Refining a nanobody against a bacterial mannose-6-phosphate isomerase

The surface this nanobody covers lies on a bacterial mannose-6-phosphate isomerase of the cupin superfamily. It takes in a stretch of beta strand with both hydrophobic and basic side chains, charged residues on a helix, and a nonpolar loop near the N-terminus. Every structure and outcome here comes from prediction, and none has been measured.

Target sequence: MLPAANLVEAFERVTEYWSPKVIGRVNDQLLKAAKLKGELVWHAHDAEDELFYVVKGTLRIEFEDGATTLRQGDFLTVPKGVRHNPVADEECWILLIEPASTLHTGAETTDRTRSLEEQLR

Starting nanobody: QVQLQESGGGLVQAGGSLRLSCAASGGTDSIFLLAWFRQAPGKAREFAAGINWYDPDTDYEDSVKGRFTISRDNAKNTMYLQMNSLKPEDTAVYYCAAYLGTAFIRFSRPDRYDYWGKGTQVTVSS

Here is the predicted structure of the unmutated complex.
């Protein structure tokens, strides 16, 4: 029997802002849960599209030509190469869908804390 | 089919340290969670530590927090358990276990793990 995951339980394990936890997988795509508050940094992912889905709260994603505000239930895919800056004025819960990251260097201790840039590649 | 092989067990004095390894082979592409469970003589198997294969999320049983550190090297398909400040109560057979599902589960659920190693004995003398 295939077990189901629970989003409430998953978000209970997310105790730091901007620190996504992998909660699921579909082929080579990872589902990640994150809590956001404040502003990340401007960045782009060279090789990966990234989907943001708002579970709770409001997320504004700033782009070079404007901004898009996502409310509960909204989602948006940021295409590879597109510079963006996620901003959450109040605590916001999101799911991210993006390809699996590969740790090619075997850096065993880097797994404990992900940079904000790595989280949004 | 995933095969798991533990190593690094042995006899150690109280206060000492050991590092266990769990090497995974076979269909390892689908590993989602890895965990260490332990079973002391006459007791039920209990969760010790678990790690997510995709991020640094970990969990520990309360009695080992601060003393044990779980880690992994994905390039080598290997998980480790660094055990410091060992106590006689840590004496047990340590099993590594792999969960190959597609959705996160609580680390401590032994009934959810798909593959198990044969175990490695850790004996802590007082």
């Amino acid at each position: 029997m295939l077990p189901a995951a629970n989003l409430v339980e998953a978000f209970e394990r997310v105790t730091e802002y901007w620190s996504p936890k992998v909660i699921g997988r579909v082929n080579d795509q990872l589902l990640k849960a994150a809590k956001l508050k404040g502003e990340l940094v401007w960045h782009a992912h060279d090789a990966e599209d990234e989907l943001f889905y708002v579970v709770k709260g409001t997320l504004r994603i700033e782009f070079e030509d404007g901004a898009t505000t996502l409310r509960q239930g909204d989602f948006l895919t940021v295409p590879k190469g597109v510079r963006h800056n996620p901003v959450a004025d109040e605590e916001c819960w999101i799911l991210l869908i993006e390809p699996a990251s590969t740790l090619h260097t075997g850096a065993e201790t880097t797994d404990r804390t992900r940079s904000l840039e790595e989280q949004l590649r | 089919q995933v095969q798991l092989q533990e190593s690094g067990g042995g006899l150690v004095q109280a206060g000492g340290s050991l590092r266990l390894s769990c090497a995974a082979s076979g269909g390892t592409d689908s590993i989602f969670l890895l965990a260490w469970f332990r079973q002391a003589p006459g007791k039920a198997r209990e969760f010790a530590a678990g790690i997510n294969w995709y991020d640094p999320d970990t969990d520990y049983e309360d009695s080992v927090k601060g003393r044990f550190t779980i880690s992994r090297d994905n390039a080598k398909n290997t998980m480790y358990l660094q055990m410091n400040s060992l106590k006689p109560e840590d004496t047990a057979v340590y099993y590594c276990a792999a969960y190959l599902g597609t959705a996160f589960i609580r680390f401590s659920r032994p009934d959810r793990y798909d593959y198990w190693g044969k175990g490695t004995q850790v004996t802590v003398s007082s």

Residues are numbered sequentially along each chain, without an antibody numbering scheme. Target residues are always marked as such, and all others belong to the nanobody. Each round makes substitutions in the template, meaning the best design so far, and is compared with it.

1. What does D55->R/T102->I do to the starting design? In CDR2, D55 lies against target K21 and hydrogen bonds to the backbone of target V22. In CDR3, T102 shares a backbone hydrogen bond with target R25. Result: a large predicted loss, and the template is unchanged. The variant cannot be placed reliably on the target. An arginine beside target K21 may be repelled, but the two substitutions cannot be separated here.

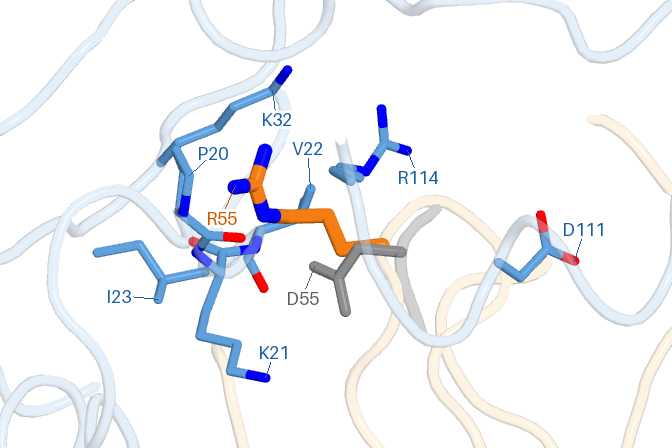
D55->R laid onto the earlier pose near target K21 and V22, with the old side chain gray, the new one orange and target residues blue. Dashes in these pictures mark polar contacts in a single prediction; a bond that most other predictions lack is treated as absent in the text.

2. How does CDR3 respond to A103->V/F104->Y? A103 only grazes target P3, A5, I23 and G24. F104 rests on target R13 and I23 and pairs with the latter's backbone. Result: the pair is predicted to be tolerated, without a gain, and is not kept. The pose shifts, V103 meets target P3, A4 and A5, Y104 adds a hydrogen bond to target R13, and T102 leans on target R25. Why these added contacts bring no benefit is unclear.

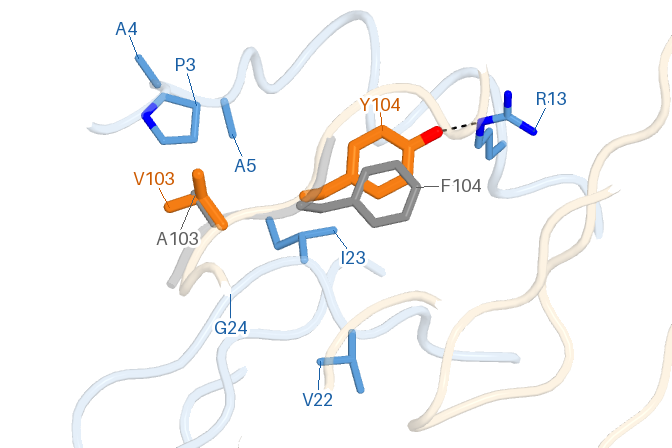
A103->V/F104->Y with target P3, A4, A5, R13 and I23.

3. What follows from W53->G, which removes a large CDR2 side chain that has no consistent contact with the target? Result: the predicted effect is neutral, and W53 stays. Glycine makes no lasting contact either. The backbones of S30 and G101 lose their hydrogen bonds to target R25, at no evident cost.

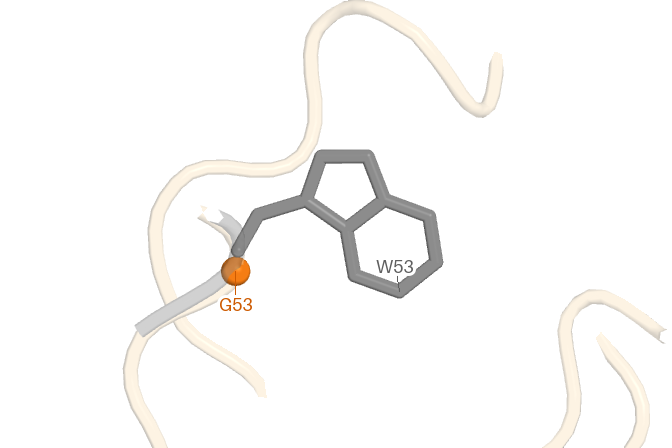
W53->G, with no target residue near enough to draw.

4. Does S30->Q/P110->Q make a difference? S30, in CDR1, hydrogen bonds to target R25 through its backbone, while P110, in CDR3, has no regular target partner. Result: the variant is predicted to bind more tightly and becomes the template. Q30 keeps the backbone bond and Q110 stays off the target, so the contacts do not explain the gain.

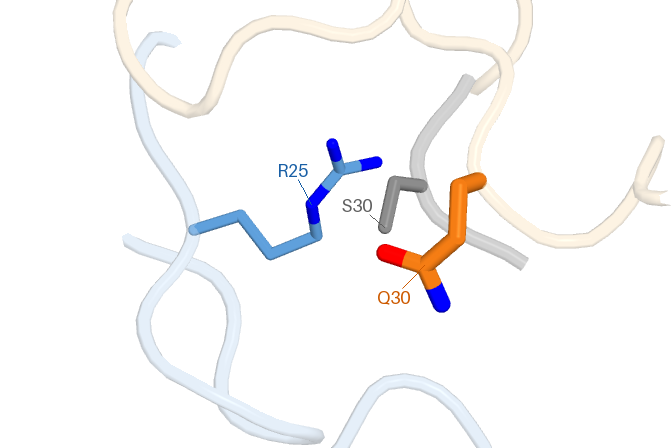
S30->Q beside target R25.

5. What about A103->V on its own? In this template, A103 sits against target A5. Result: a predicted gain, and V103 is carried forward. Valine spans target P3, A4 and A5, although Y54 loses a contact with target L103. The branched side chain probably covers this nonpolar loop better than a lone methyl group. In round 2, Y104 or the different template may have masked that benefit.

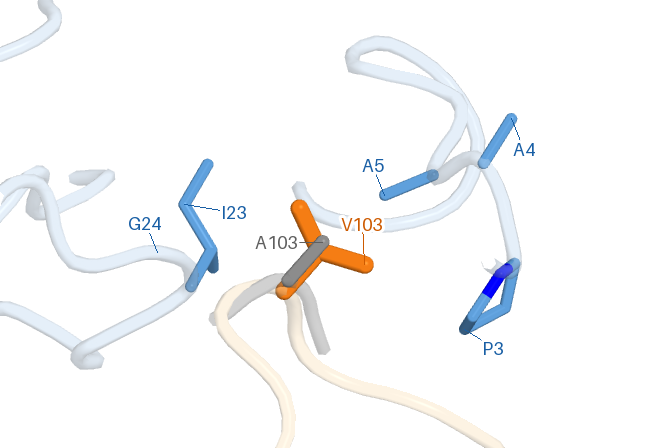
A103->V with target P3, A4, A5, I23 and G24.

6. How does W53->G fare in the updated template, where the tryptophan still has no steady partner on the target? Result: it is predicted to be tolerated but no better, and is set aside. G53 stays out of the interface. Its neighbors gain contacts, Y54 with target R25 and D55 with target V22, without changing the outcome.

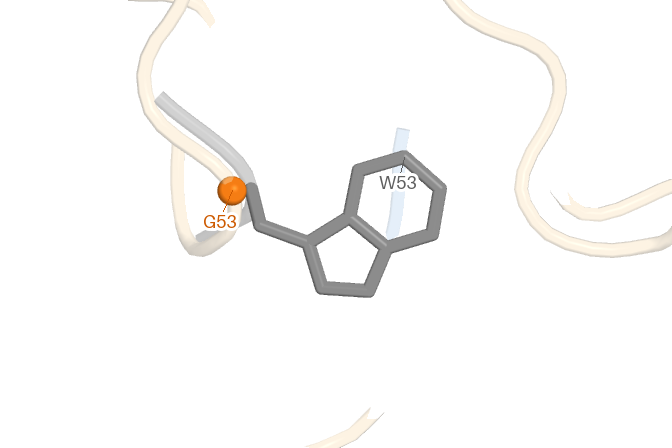
W53->G in CDR2, with no target residue in range.

7. What happens with P56->D? This CDR2 proline, which lies on target D111 in the starting model, now touches target L120 and R121 at the C-terminus. Result: the substitution is predicted to be advantageous and joins the template. D56 forms a salt bridge with target R121, so charge pairing is a plausible reason, though removing the proline could also relax the loop.

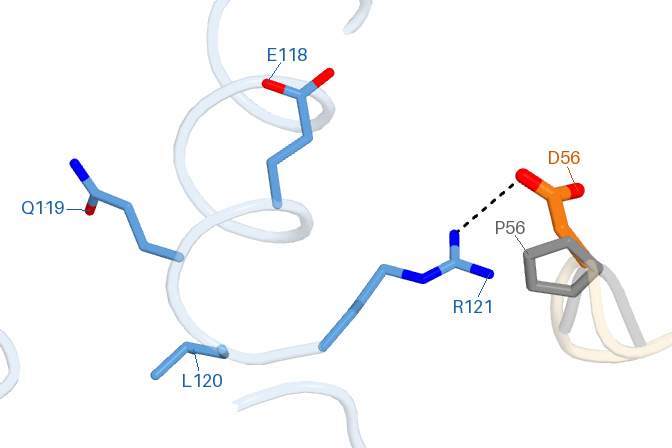
P56->D with target E118, Q119, L120 and R121.

8. What does the reversal Q30->S do? Q30 now hydrogen bonds to target R25 through both backbone and side chain. Result: predicted binding is about the same, and Q30 remains. Serine retains only the backbone bond, so the side-chain bond appears dispensable. This hints that P110->Q contributes to the gain in round 4, although that is indirect evidence.

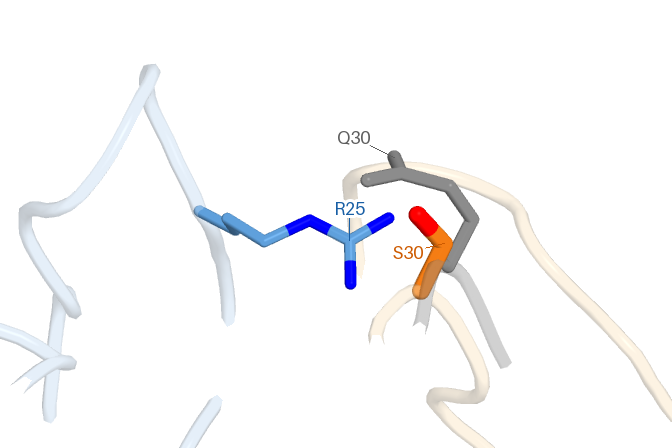
Q30->S next to target R25.

9. How does G101->M/R112->Q affect CDR3? The G101 backbone hydrogen bonds to target R25, while R112 rests on target P3 and bonds to the backbone of target M1. Result: the predicted effect is strongly negative, and both are discarded. M101 touches target L2 and loses the bond to target R25. Q112 disengages and V103 leaves target A4, though Y54 gains packing against target R25. The loop may need the small size or flexibility of glycine, but this round alone cannot assign the loss.

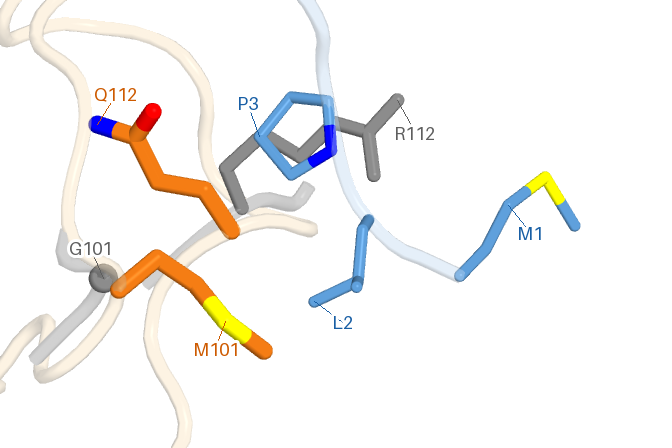
G101->M/R112->Q with target M1, L2 and P3.

10. With D56 now in the same loop, what is the effect of W53->G? W53 still makes no persistent target contact. Result: no appreciable change is predicted, and the template stands. Glycine also makes none. Agreement across three templates suggests that the tryptophan contributes little to the modelled interface.

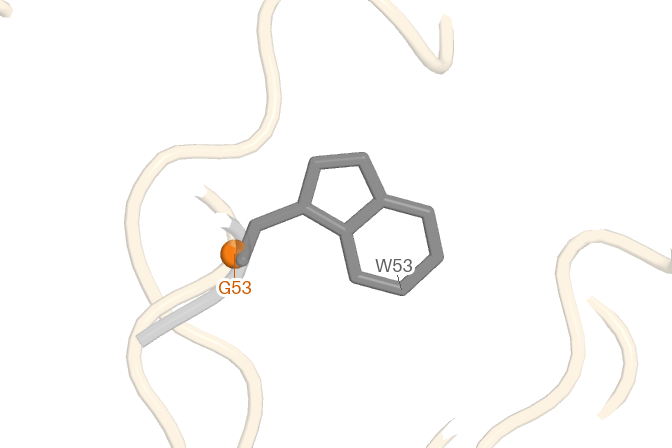
W53->G, with no target residue close enough to show.

11. What comes of Y54->K? The tyrosine lies across target V22 and L30 and hydrogen bonds to target R25. Result: the variant is predicted to bind more weakly, so Y54 stays. Lysine still reaches target V22, but loses the other contacts and brings a positive charge close to target R25. Reduced packing and repulsion probably both contribute.

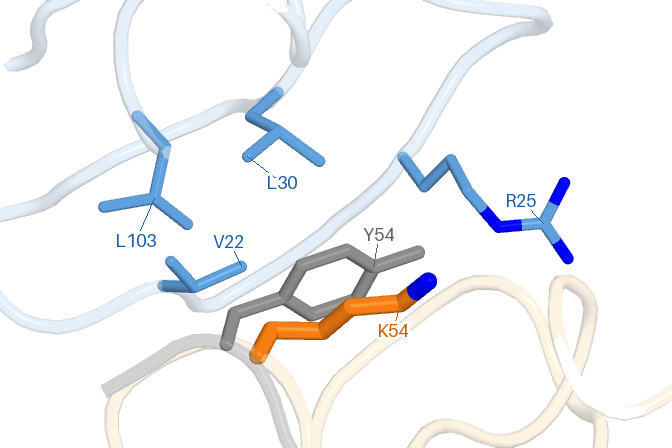
Y54->K among target V22, R25, L30 and L103.

12. What if Q30->Y/T102->E changes two partners of target R25 at once? Both bond to it through their backbones, and Q30 also uses its side chain. Result: the pair is predicted to be tolerated, with no advantage, and is not adopted. Both backbone bonds survive, and Y30 lies against the arginine in place of the side-chain bond. E102 forms no salt bridge, a reminder that nearby opposite charges need not pair.

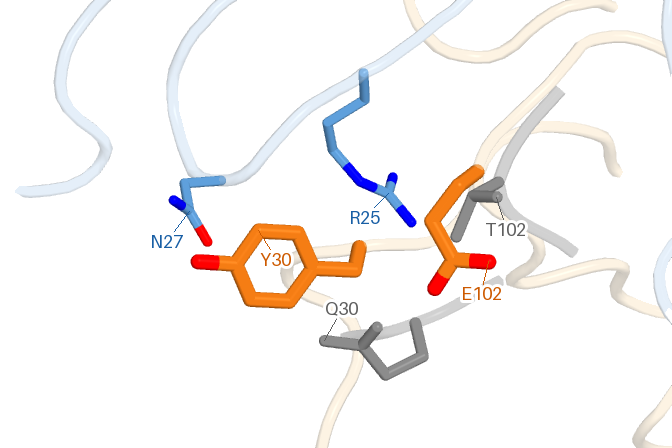
Q30->Y/T102->E with target R25 and N27.

13. How does the design take D57->A? This CDR2 aspartate forms a salt bridge with target R13 and touches target K21. Result: a predicted loss, and D57 is retained. Alanine has no salt bridge and hardly reaches target K21, and the T58 backbone also loses its bond to target R13. The aspartate seems to hold this stretch against the target, and alanine offers nothing in exchange.

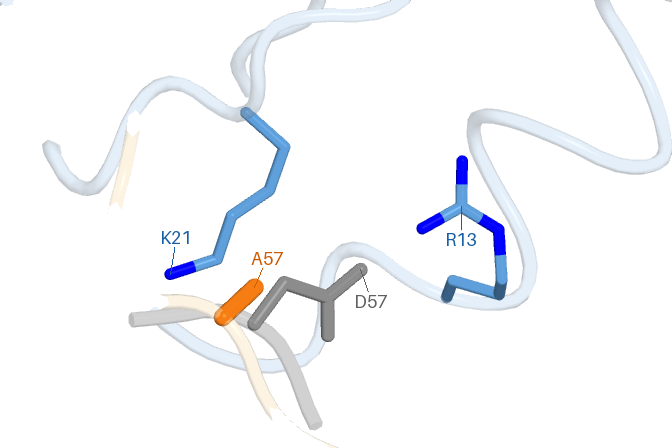
D57->A with target R13 and K21.

14. What do the two prolines of D56->P/F104->P do? D56 pairs with target R121, while F104 contacts target R13 and I23 and bonds to the latter's backbone. Result: they are predicted to be severely damaging, and neither is kept. P56 loses the salt bridge and only brushes target K21. P104 touches target I23 without the backbone bond. F32 also leaves target I23, and hydrogen bonds from N52 to target V22 and from T58 to target R13 disappear. Proline lacks an amide hydrogen and probably disrupts strand pairing at 104, but undoing round 7 may share the blame.

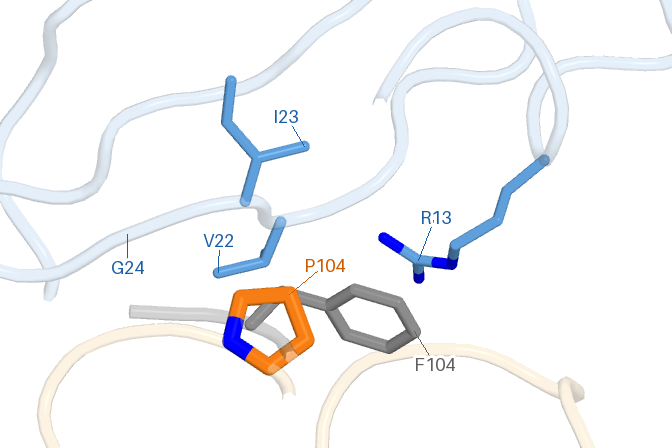
F104->P with target R13, V22, I23 and G24.

15. Where does D57->R/F104->L lead? D57 bridges to target R13 and touches target K21, and F104 lies on target R13 and I23. Result: the predicted effect is neutral, leaving the template as it is. In a shifted pose, R57 hydrogen bonds to target S19 and still touches target K21, though it nears the like charge of target R114. L104 keeps both packing and backbone pairing with target I23. Positions 57, 58, 104 and 107 all lose contacts with target R13, which the new bonds or the leucine may offset.

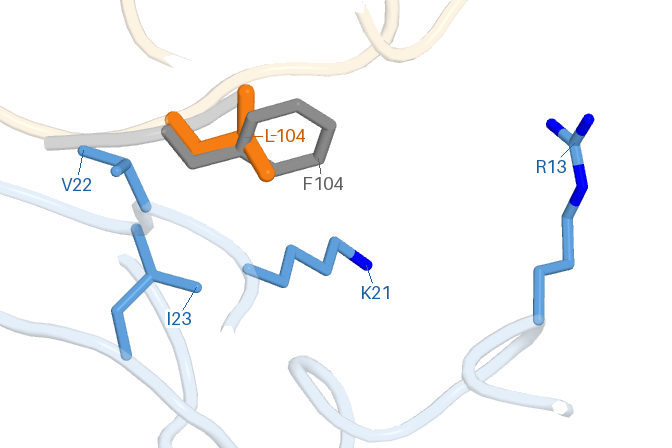
F104->L with target R13, K21, V22 and I23.

16. What does R112->Q do alone, given the arginine's contacts with target M1 and P3? Result: it is predicted to be tolerated without improvement, and is not carried forward. Q112 loses both contacts and the pose moves, with I105 settling on target A4 and A5 as V103 leaves target A4. Since the arginine appears dispensable, G101->M is the likelier cause of the loss in round 9.

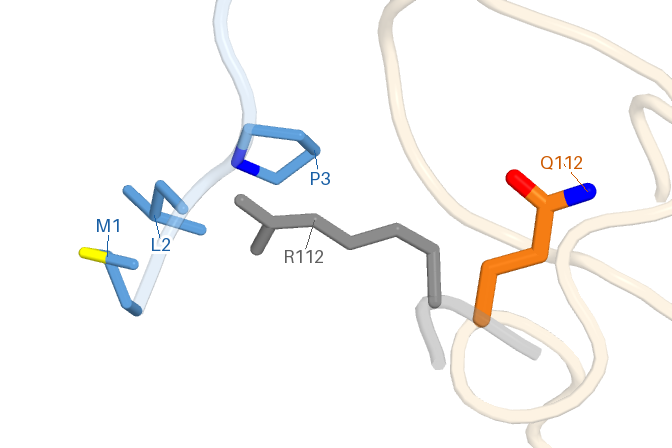
R112->Q near target M1, L2 and P3.

17. How does F104->L/R112->A compare? F104 contacts target R13 and I23, and R112 contacts target M1 and P3. Result: the predicted effect is positive, and both enter the template. L104 keeps its packing and backbone bond with target I23, A112 has no stable contact, and Y99 comes to rest on target P3. Leucine may fit the strand well, or alanine may make room for Y99, but neither can be credited alone.

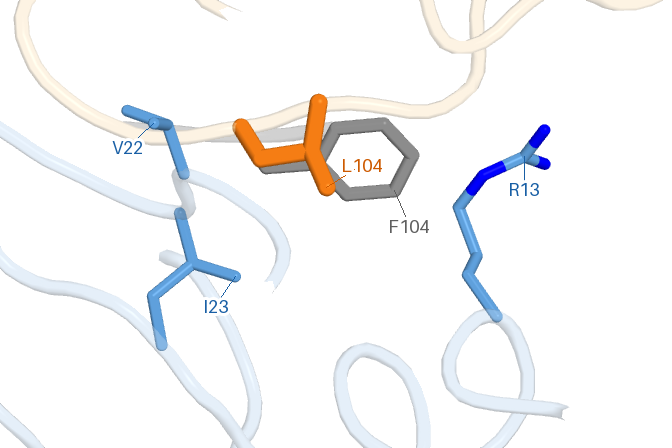
F104->L beside target R13, V22 and I23.

18. What is the effect of T102->I by itself? T102 now both pairs with the backbone of target R25 and leans against that residue. Result: the variant is predicted to bind more weakly, and T102 stays. I102 keeps the backbone bond but loses the packing, and the backbones of Q30, L100 and G101 all lose their bonds to target R25. As glutamate is tolerated in round 12, a polar side chain here may help preserve this network. The substitution may also account for part of the loss in round 1.

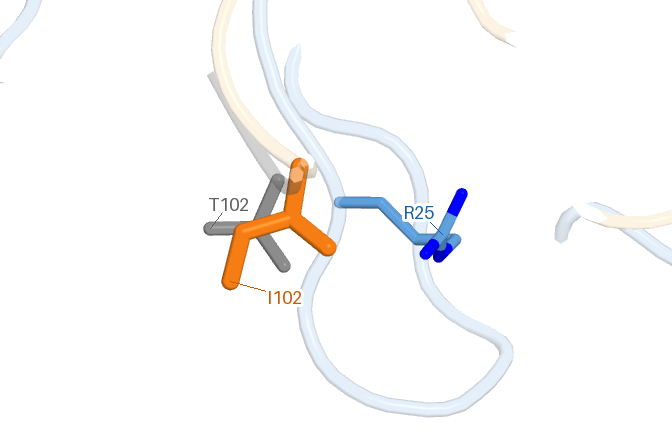
T102->I with target R25.

The best design is the template from round 17, carrying S30->Q/P56->D/A103->V/F104->L/P110->Q/R112->A. It shows a large predicted gain over the start, and its interface is modelled with confidence.

Final nanobody: QVQLQESGGGLVQAGGSLRLSCAASGGTDQIFLLAWFRQAPGKAREFAAGINWYDDDTDYEDSVKGRFTISRDNAKNTMYLQMNSLKPEDTAVYYCAAYLGTVLIRFSRQDAYDYWGKGTQVTVSS

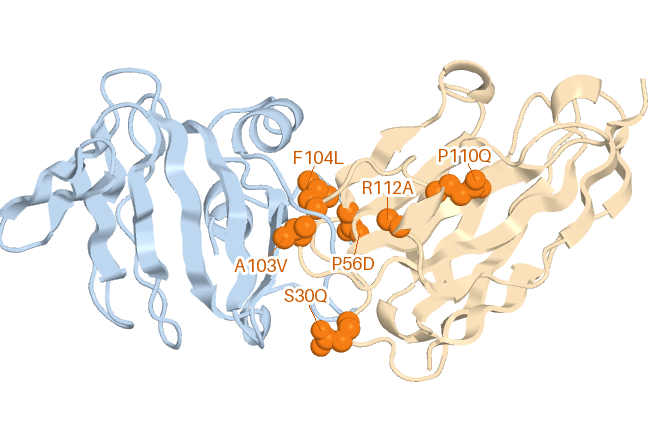
The final complex, with the target pale blue, the nanobody pale orange and the side chains that differ from the start as orange spheres.

The predictions favor a binder that pairs its CDR3 backbone with the target strand, position 102 with target R25 and position 104 with target I23. Glycine suits 101, and a polar residue such as threonine suits 102. Valine at 103 covers target P3, A4 and A5, while 104 accepts leucine or an aromatic ring. Around this segment, F32 covers target V22 to G24, Y99 and I105 meet target P3, R106 pairs with target E9, and F107 rests on target R13, though none of these is tested by substitution.

In CDR2, the predictions favor tyrosine at 54, over target V22 and L30, and acidic side chains facing the target's basic residues. D55 lies by target K21, D57 bridges to target R13 and K21, and D59 bridges to target R13. Aspartate is also preferred to proline at 56, although its salt bridge with target R121 is absent from the final model. The side chains at 30, 53 and 112 appear to matter less.

The predictions disfavor lysine at 54, alanine at 57 and isoleucine at 102. Arginine at 55, methionine at 101 and proline at 104 are also best avoided, with the caution that each is seen only alongside another substitution.